# Nanobody substitutions against the co-chaperonin GroES

Target, GroES from the Terrabacteria group: MIRPLEDYVVLSVKKEEKTTVSGIILATEDKDKPAMGKVISIGPKVENIKVNDEVIYQSYAGTKVKLDEVEYLLVQSKNILAIVEK

Starting nanobody, numbered sequentially along the chain: QVQLQESGGGLVQAGGSLRLSCAASGGTYPIYVMGWFRQAPGKEREFVAASDWSRGSTYYADSVRGRFTISRDNAKNTVYLEMNSLKPEDTAVYYCAAVDVPIPDPSSEEFYDFWGQGTQVTVSS

Co-folded model of the target and the binder:
């Protein structure tokens, strides 16, 4: 598990796979993918955001980190724009 | 959005076997993590097993390791729990749980967003 410092938040985002007509799986760059993620962990200075919140974050913000074959996004809380309410 | 439908619960004698199924529908596929939790009367809900497609790994609680086997059909977004050598202490309501993003700890119920209604498993002595 990644433990973020300061006001950083760790997000998990969905990764989409597509197959071609021939059955070959292609990794896609989904440029139209919404800038939404699930909060996995929060830093000690993070306010008003909690683990498991679904959030909208500033497009192209943050740093991608791969751990245990899984890609997470490490983003400052100031770049989280909204929490998706149920 | 994601709906979970459990099946396969029932009454079985100690030493017997049972197979639970949980099918996910709705939502965006694939469902990255699917797992089973159980709650016995008067006890807190506890982790049983999980299939983490994002890591290609399976996880088991120590109390069921070697007796239970989780397997998954990604084409159907369905998870199965083969329960063998059942004991009376396995008696519980078994809940299917799922989440559609990778999570750091598949054994932690806090990360699962979608839950089934539960299916009763009763093991008689």
């Amino acid at each position: 598990m990644i433990r973020p410092l300061e006001d950083y938040v760790v997000l998990s985002v969905k990764k989409e796979e597509k197959t071609t007509v021939s059955g070959i799986i292609l990794a896609t760059e989904d440029k139209d993918k919404p800038a939404m993620g699930k909060v996995i962990s929060i830093g000690p200075k993070v306010e008003n955001i909690k683990v498991n919140d679904e959030v909208i974050y500033q497009s192209y913000a943050g740093t991608k980190v791969k751990l245990d074959e899984v890609e997470y996004l490490l983003v400052q809380s100031k770049n989280i724009l909204a929490i998706v309410e149920k | 959005q994601v709906q979970l439908q459990e099946s396969g619960g029932g009454l079985v004698q100690a030493g017997g076997s049972l197979r639970l199924s949980c099918a996910a529908s709705g939502g965006t596929y694939p469902i990255y993590v699917m797992g089973w939790f159980r709650q016995a009367p008067g006890k807190e809900r506890e982790f049983v097993a999980a299939s983490d497609w994002s890591r290609g790994s399976t996880y088991y609680a120590d109390s069921v390791r070697g007796r239970f086997t989780i397997s998954r059909d990604n084409a159907k977004n369905t998870v199965y729990l083969e329960m063998n050598s059942l004991k009376p202490e396995d008696t519980a309501v078994y809940y299917c749980a799922a989440v559609d993003v990778p999570i750091p700890d598949p054994s932690s119920e806090e990360f699962y967003d979608f839950w089934g209604q539960g299916t009763q498993v009763t093991v008689s002595s």

All structures and effects on binding described here were computed, not measured in a laboratory.

Design 1. The first template was the starting nanobody, with S changed to E at position 54 (CDR2), and V to L at position 101 and P to F at position 104 (both CDR3). It came out far behind in the prediction and had no reliable pose. V101 had rested against target S12 and K38, and P104 against target M1 and I40. Larger side chains may have crowded these sites, or E54 may have been repelled by nearby target E69.

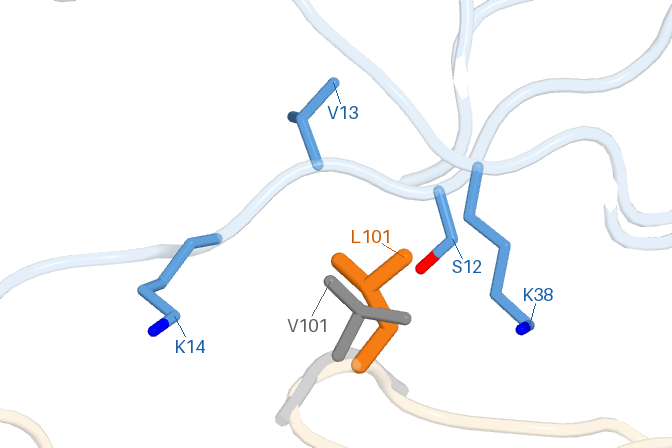
V to L at position 101, overlaid on the template's pose near target S12, V13, K14 and K38, with the old side chain gray, the new one orange and the target blue. Only one of the repeated predictions is pictured each time, with dashes for its possible hydrogen bonds; the text follows the consensus of the predictions, so the two can differ.

Design 2. R to S at position 55 (CDR2) and D to S at position 100 (CDR3) were together expected to hurt. The complex could not be modelled with confidence. R55 had lain against target V70 and hydrogen-bonded to target Y72, while D100 had formed a salt bridge with target K14. Serine, short and uncharged, probably replaced neither well.

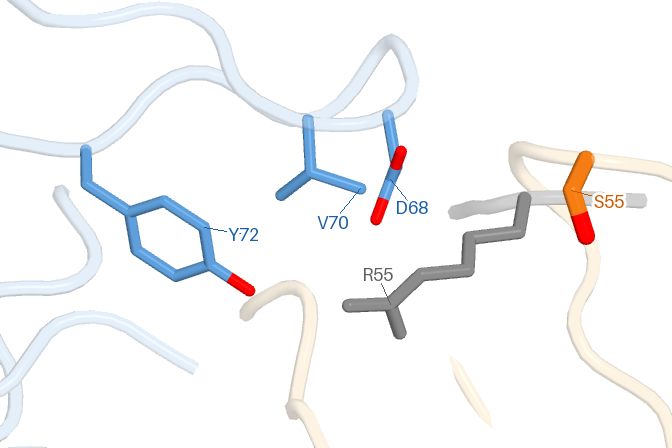
R to S at position 55, with target D68, V70 and Y72.

Design 3. R to F at position 55, with F to E at position 111 and D to E at position 113 in CDR3, was predicted to destabilize the complex. The pose became uncertain. Phenylalanine could not supply R55's hydrogen bond, and glutamate was a poor chemical match for target I40, which F111 had covered. E113 retained the charge that had paired D113 with target K38.

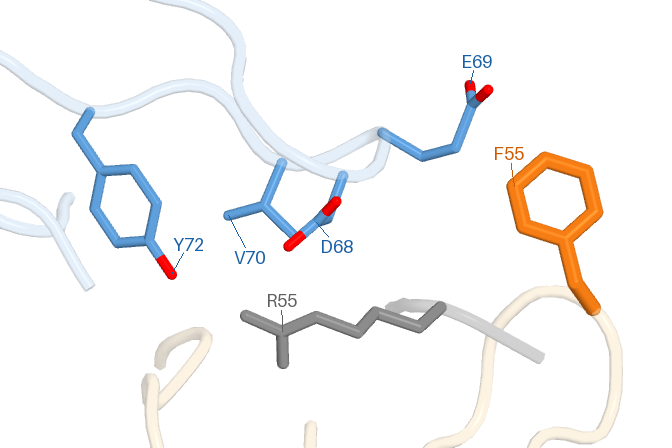
R to F at position 55, overlaid on the template's pose near target D68, E69, V70 and Y72.

Design 4. This combined Y to G at position 32 (CDR1), W to F at position 53 (CDR2) and D to S at position 100. It fell far behind in the prediction, with no dependable placement. Y32 had leaned on target K14 and hydrogen-bonded to the backbone of target K15, whereas W53 had no lasting contact. Removing the Y32 ring and the D100 charge together may have left K14 with too little support.

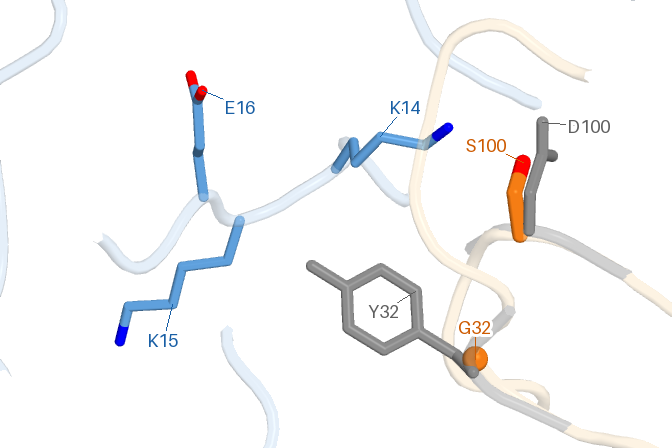
D to S at position 100 and Y to G at position 32, overlaid on the template's pose near target K14, K15 and E16.

Design 5. Y to R at position 32, R to Y at position 55 and P to R at position 102 (CDR3) were expected to hurt badly. No trustworthy pose emerged. P102 had touched target V70 and made a backbone hydrogen bond to target S12. Losing its rigidity, disturbing R55's contacts or placing a positive charge near target K14 could each have contributed.

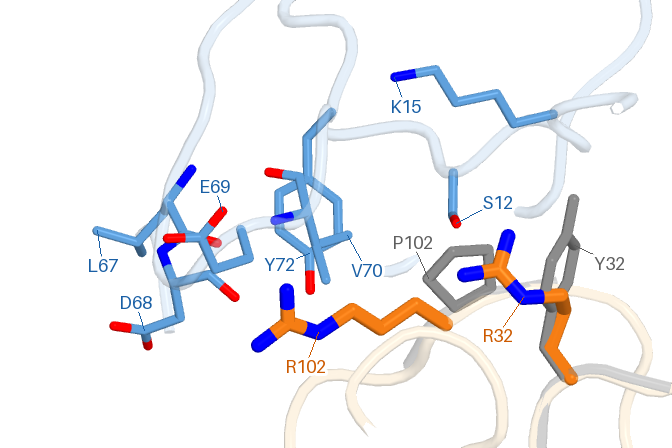
P to R at position 102 and Y to R at position 32, overlaid on the template's pose near target residues including S12, K15, V70 and Y72.

Design 6. Y to F at position 29 (CDR1) left the prediction essentially unchanged. Neither ring made persistent contact with the target, so the hydroxyl apparently mattered little. The starting nanobody remained the template.

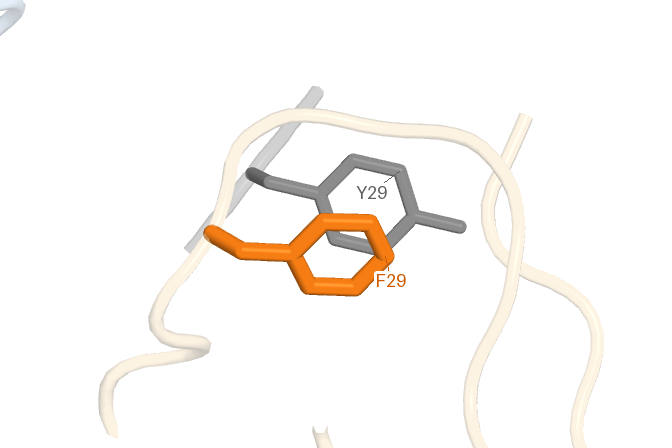
Y to F at position 29, with no target residue close enough to draw.

Design 7. Y to F at position 29, Y to D at position 32 and E to G at position 110 (CDR3) came out ahead in the prediction and formed the new template. F29 still had no regular partner, and G110 preserved the backbone hydrogen bond to target N52. D32 gave up tyrosine's contacts and only grazed target K14, though its negative charge may have suited the lysines there. The contacts did not explain the gain. As F29 alone had been neutral, position 32 or 110 was probably involved.

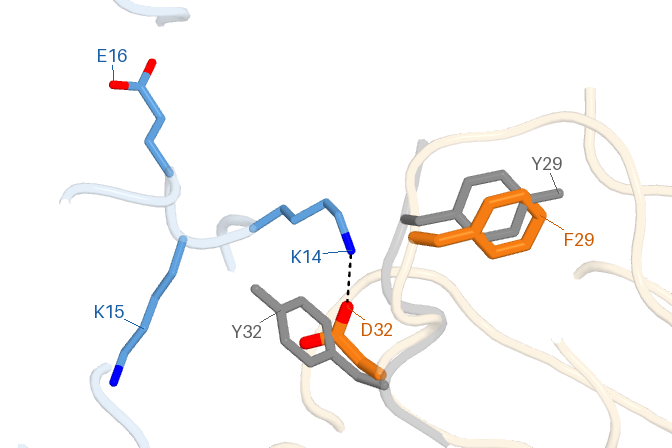
Y to D at position 32 and Y to F at position 29, with target K14, K15 and E16.

Design 8. Changing P to L at position 30 (CDR1), V to G at position 101 and P to A at position 104 was predicted to destabilize the complex severely. Its pose was unresolved. P30 had made no stable contact, but V101 had by now nestled among target S12, K14 and K38, and P104 had covered target M1 and I40. Trimming both likely removed packing and loosened CDR3.

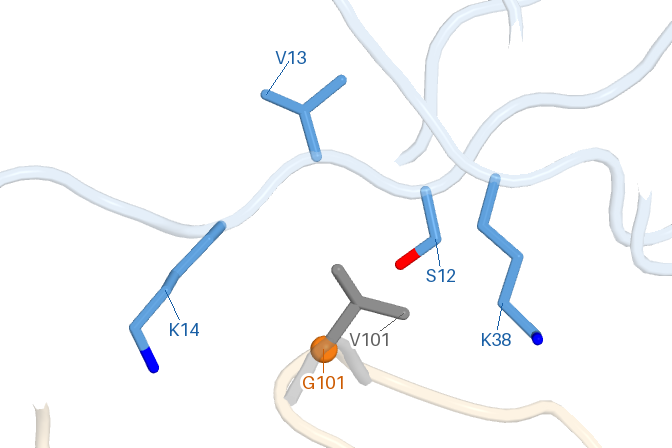
V to G at position 101, overlaid on the template's pose near target S12, V13, K14 and K38.

Design 9. W to F at position 53 and F to W at position 111 were expected to help, and both entered the template. Position 53 stayed out of regular contact. Where F111 had touched target M1 and I40, W111 spread across target K38, I40, V51 and N52, while binder V99 lost its packing against K38. The broader ring was the likelier source of the gain, although it was not tested alone.

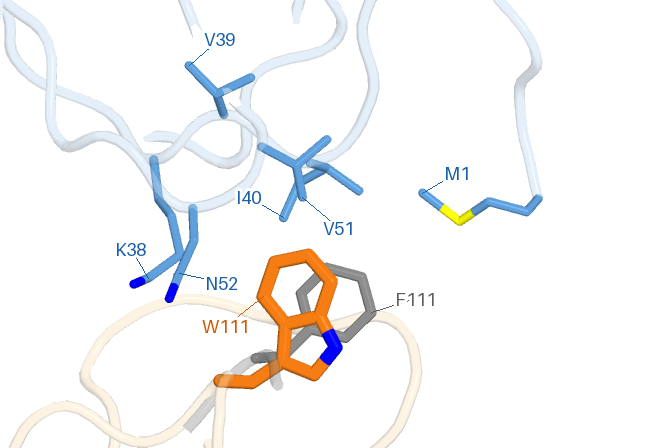
F to W at position 111, with target M1, K38, V39, I40, V51 and N52.

Design 10. P to Y at position 30 was predicted to stabilize the complex and was carried forward. Unlike the unengaged proline, Y30 lay against the hydrophobic target residues I25, L26 and A27 and formed a main-chain hydrogen bond with target K15. Binder T28 gained a similar bond with target E17, and binder F29 settled against target K14 and M36. Proline lacks a backbone NH and restricts the chain, so replacing it may have let CDR1 pair with this edge of the target.

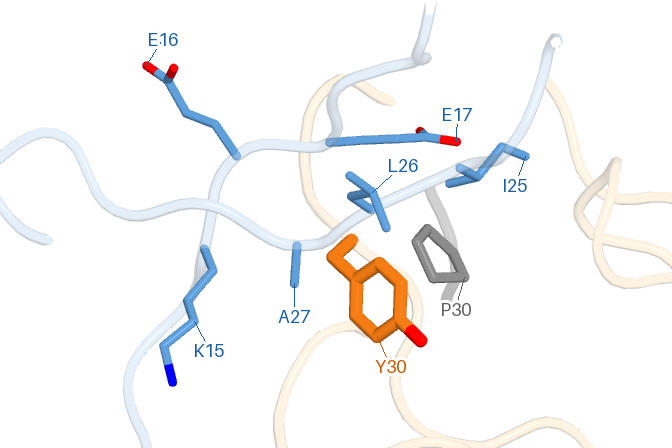
P to Y at position 30, with the old binder overlaid on the new pose near target K15, E16, E17, I25, L26 and A27.

Design 11. With G to T at position 27 (CDR1), F to I at position 29 and P to L at position 104, the design came out far behind in the prediction. Position 27 had no consistent contact either way, and L104 still met target M1 and I40. However, I29 lost the packing on target K14 and M36, only brushing K15 and E17. Binder Y30 also left target I25, L26 and A27 for K15. A displaced CDR1 was a plausible cause, though no single substitution could be blamed.

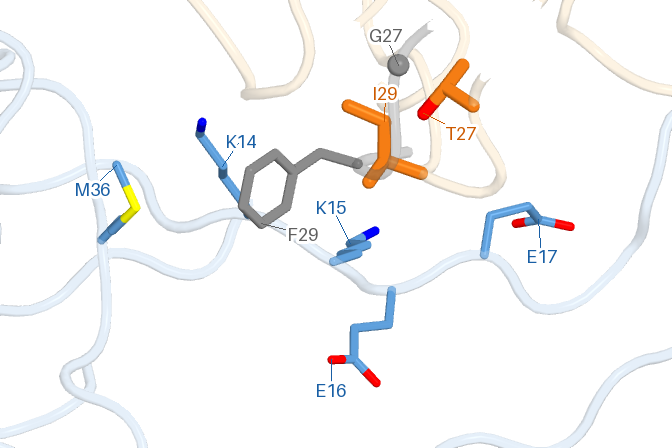
F to I at position 29 and G to T at position 27, with target K14, K15, E16, E17 and M36.

Design 12. R to W at position 55 and P to M at position 104 were expected to hurt substantially. The model found no convincing pose. The rigid indole may have fitted target V70 and Y72 less well than flexible arginine, while methionine lacked the ring that probably braced CDR3 over target M1 and I40.

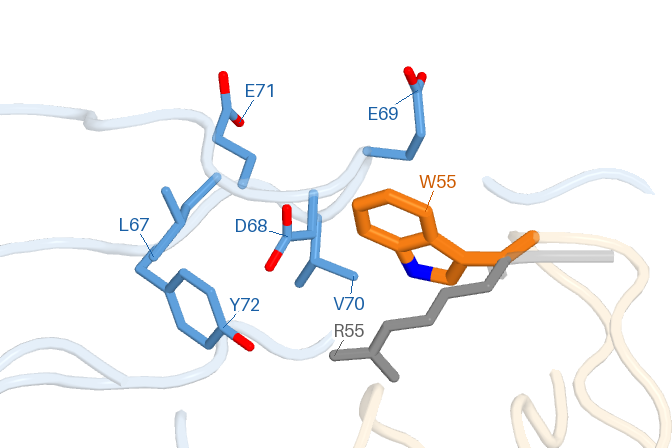
R to W at position 55, overlaid on the template's pose near target L67 through Y72.

Design 13. T to D at position 28 (CDR1) made no appreciable difference to the prediction and was not kept. The main-chain bond to target E17 disappeared, leaving D28 only faintly in touch with target E16 and E17. A new main-chain bond between binder framework residue N74 and target I25 may have compensated.

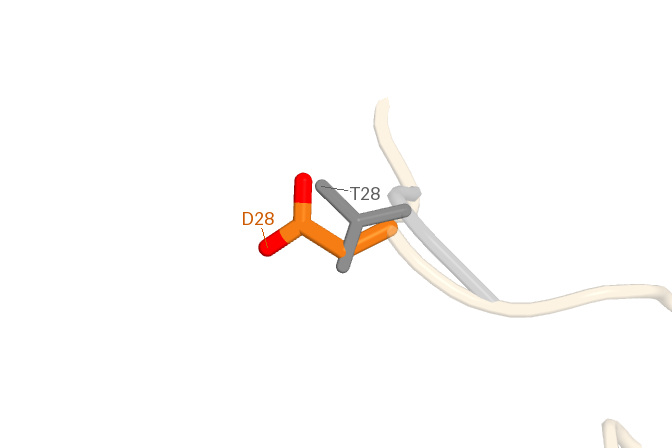
T to D at position 28, with no target residue close enough to draw.

Design 14. For G to T at position 110, the predicted effect was neutral, and the template retained glycine. Like glutamate and glycine before it, threonine hydrogen-bonded to target N52 through the backbone, suggesting that this contact needed no particular side chain.

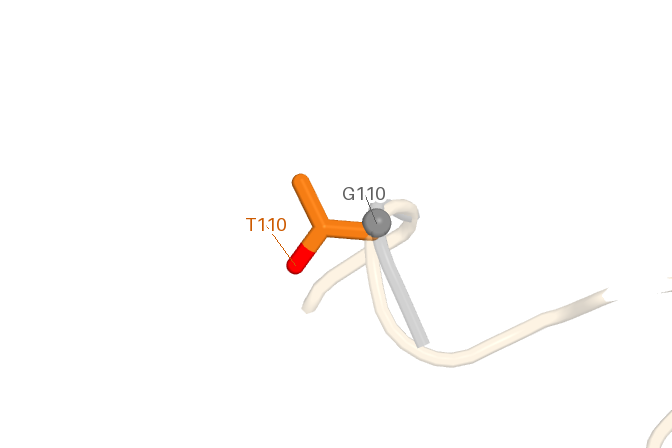
G to T at position 110, with no target residue close enough to draw.

Design 15. R to P at position 55 and V to Y at position 99 (CDR3) were predicted to destabilize the complex greatly. The binder could not be placed reliably. Proline could not reproduce arginine's reach to target V70 and Y72. V99 had only skimmed target K38, but a tyrosine there may have crowded the binder residues gathered around that lysine.

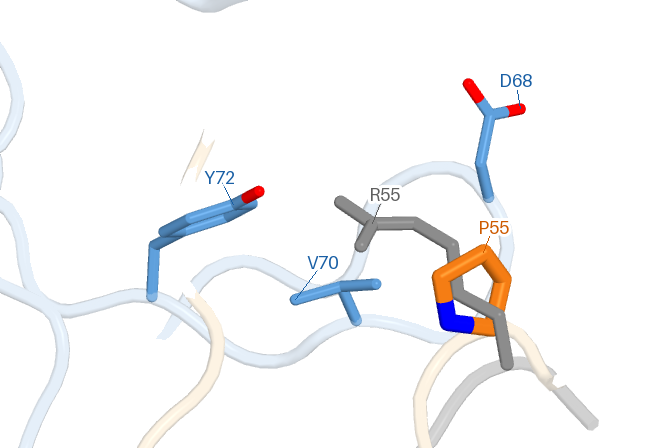
R to P at position 55, with target D68, V70 and Y72.

Design 16. Y to M at position 30 came out level in the prediction, so tyrosine stayed. M30 kept the main-chain bond to target K15 but lost the packing on target I25, L26 and A27, while binder F29 gained contact with K15. This suggested that design 10 owed more to backbone pairing than to the tyrosine ring.

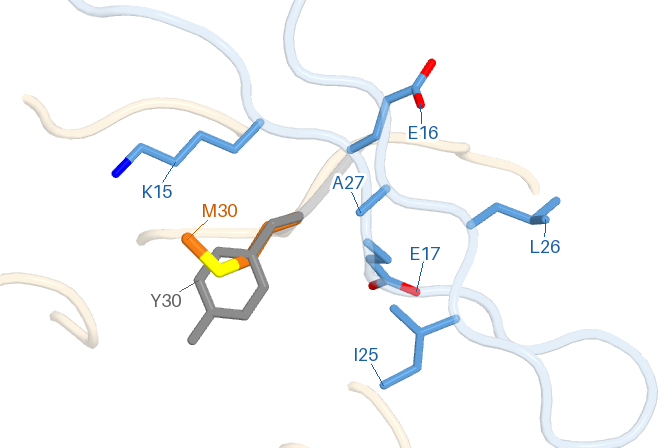
Y to M at position 30, with target K15, E16, E17, I25, L26 and A27.

Design 17. The pair P to L at position 102 and D to E at position 113 was expected to hurt. L102 preserved the contacts with target S12 and V70, and binder N74 gained a main-chain bond with target I25. E113 formed salt bridges with target K86 as well as K38, but also approached the negatively charged target E54. That repulsion, or the loss of proline's stiffness, may have outweighed the added contacts.

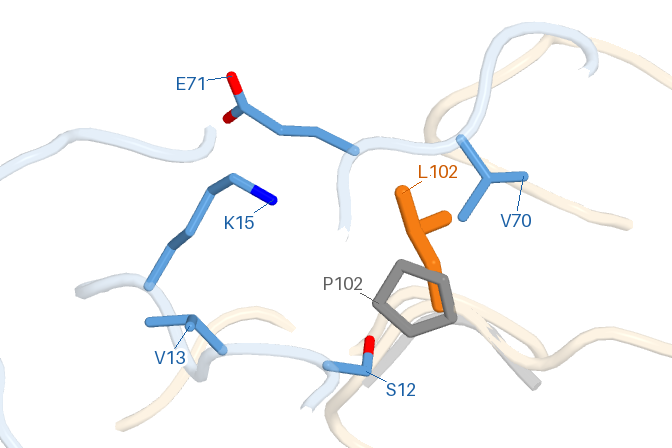
P to L at position 102, with target S12, V13, K15, V70 and E71.

Design 18. Y to Q at position 30, V to Y at position 99 and V to Q at position 101 finished far behind in the prediction, without a credible pose. Polar glutamines replaced side chains that had lain against target I25, L26 and A27 (Y30) and target S12, K14 and K38 (V101). Given the tolerance of methionine at position 30, the CDR3 substitutions seemed the likelier cause.

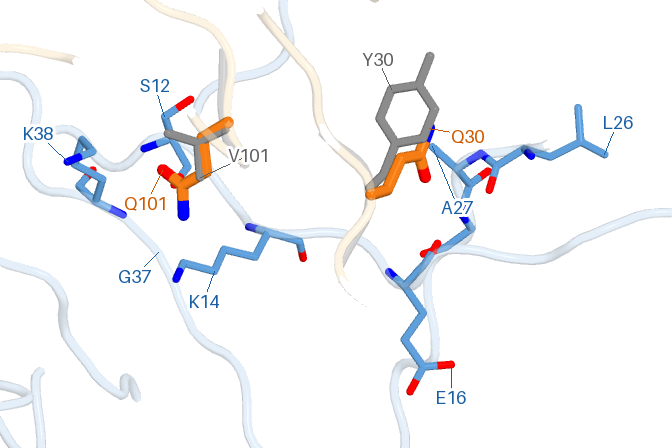
V to Q at position 101 and Y to Q at position 30, overlaid on the template's pose near target residues including S12, K14, L26, A27 and K38.

Design 10 was the best overall, far ahead of the starting nanobody in the prediction. It carried Y to F at position 29, P to Y at position 30, Y to D at position 32, W to F at position 53, E to G at position 110 and F to W at position 111. Its interface was confidently modelled and also included a hydrogen bond from binder framework residue N77 to target E17.

Final nanobody: QVQLQESGGGLVQAGGSLRLSCAASGGTFYIDVMGWFRQAPGKEREFVAASDFSRGSTYYADSVRGRFTISRDNAKNTVYLEMNSLKPEDTAVYYCAAVDVPIPDPSSEGWYDFWGQGTQVTVSS

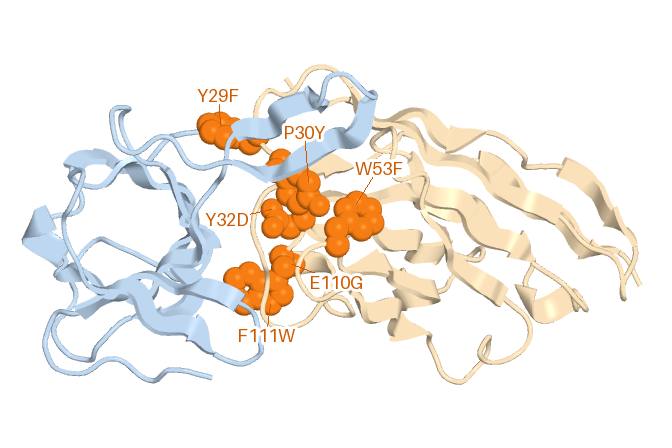
The whole final complex, with the target pale blue, the binder pale orange and the side chains that differ from the start as orange spheres.

The predictions favored a binder whose CDR3 paired short acidic side chains, D100 and D113, with target K14 and K38. They favored compact nonpolar residues at V101, P102 and P104, against target S12, V70, M1 and I40, and a broad aromatic ring at position 111 over target K38, I40, V51 and N52. In CDR2, they favored a long hydrogen-bonding arginine at position 55, against target V70 and Y72. In CDR1, they favored a backbone free to pair with target K15 and E17, with tyrosine or methionine at position 30 and an aromatic F29 against target K14 and M36. Positions 28 and 110 tolerated the alternatives tried.

The predictions argued against restoring proline at position 30, replacing R55, D100, V101, P102 or P104, placing tyrosine at position 99, or lengthening D113 toward target E54. Apart from the proline at position 30, these cautions came from combined substitutions, so they marked risks without establishing that each change was harmful alone.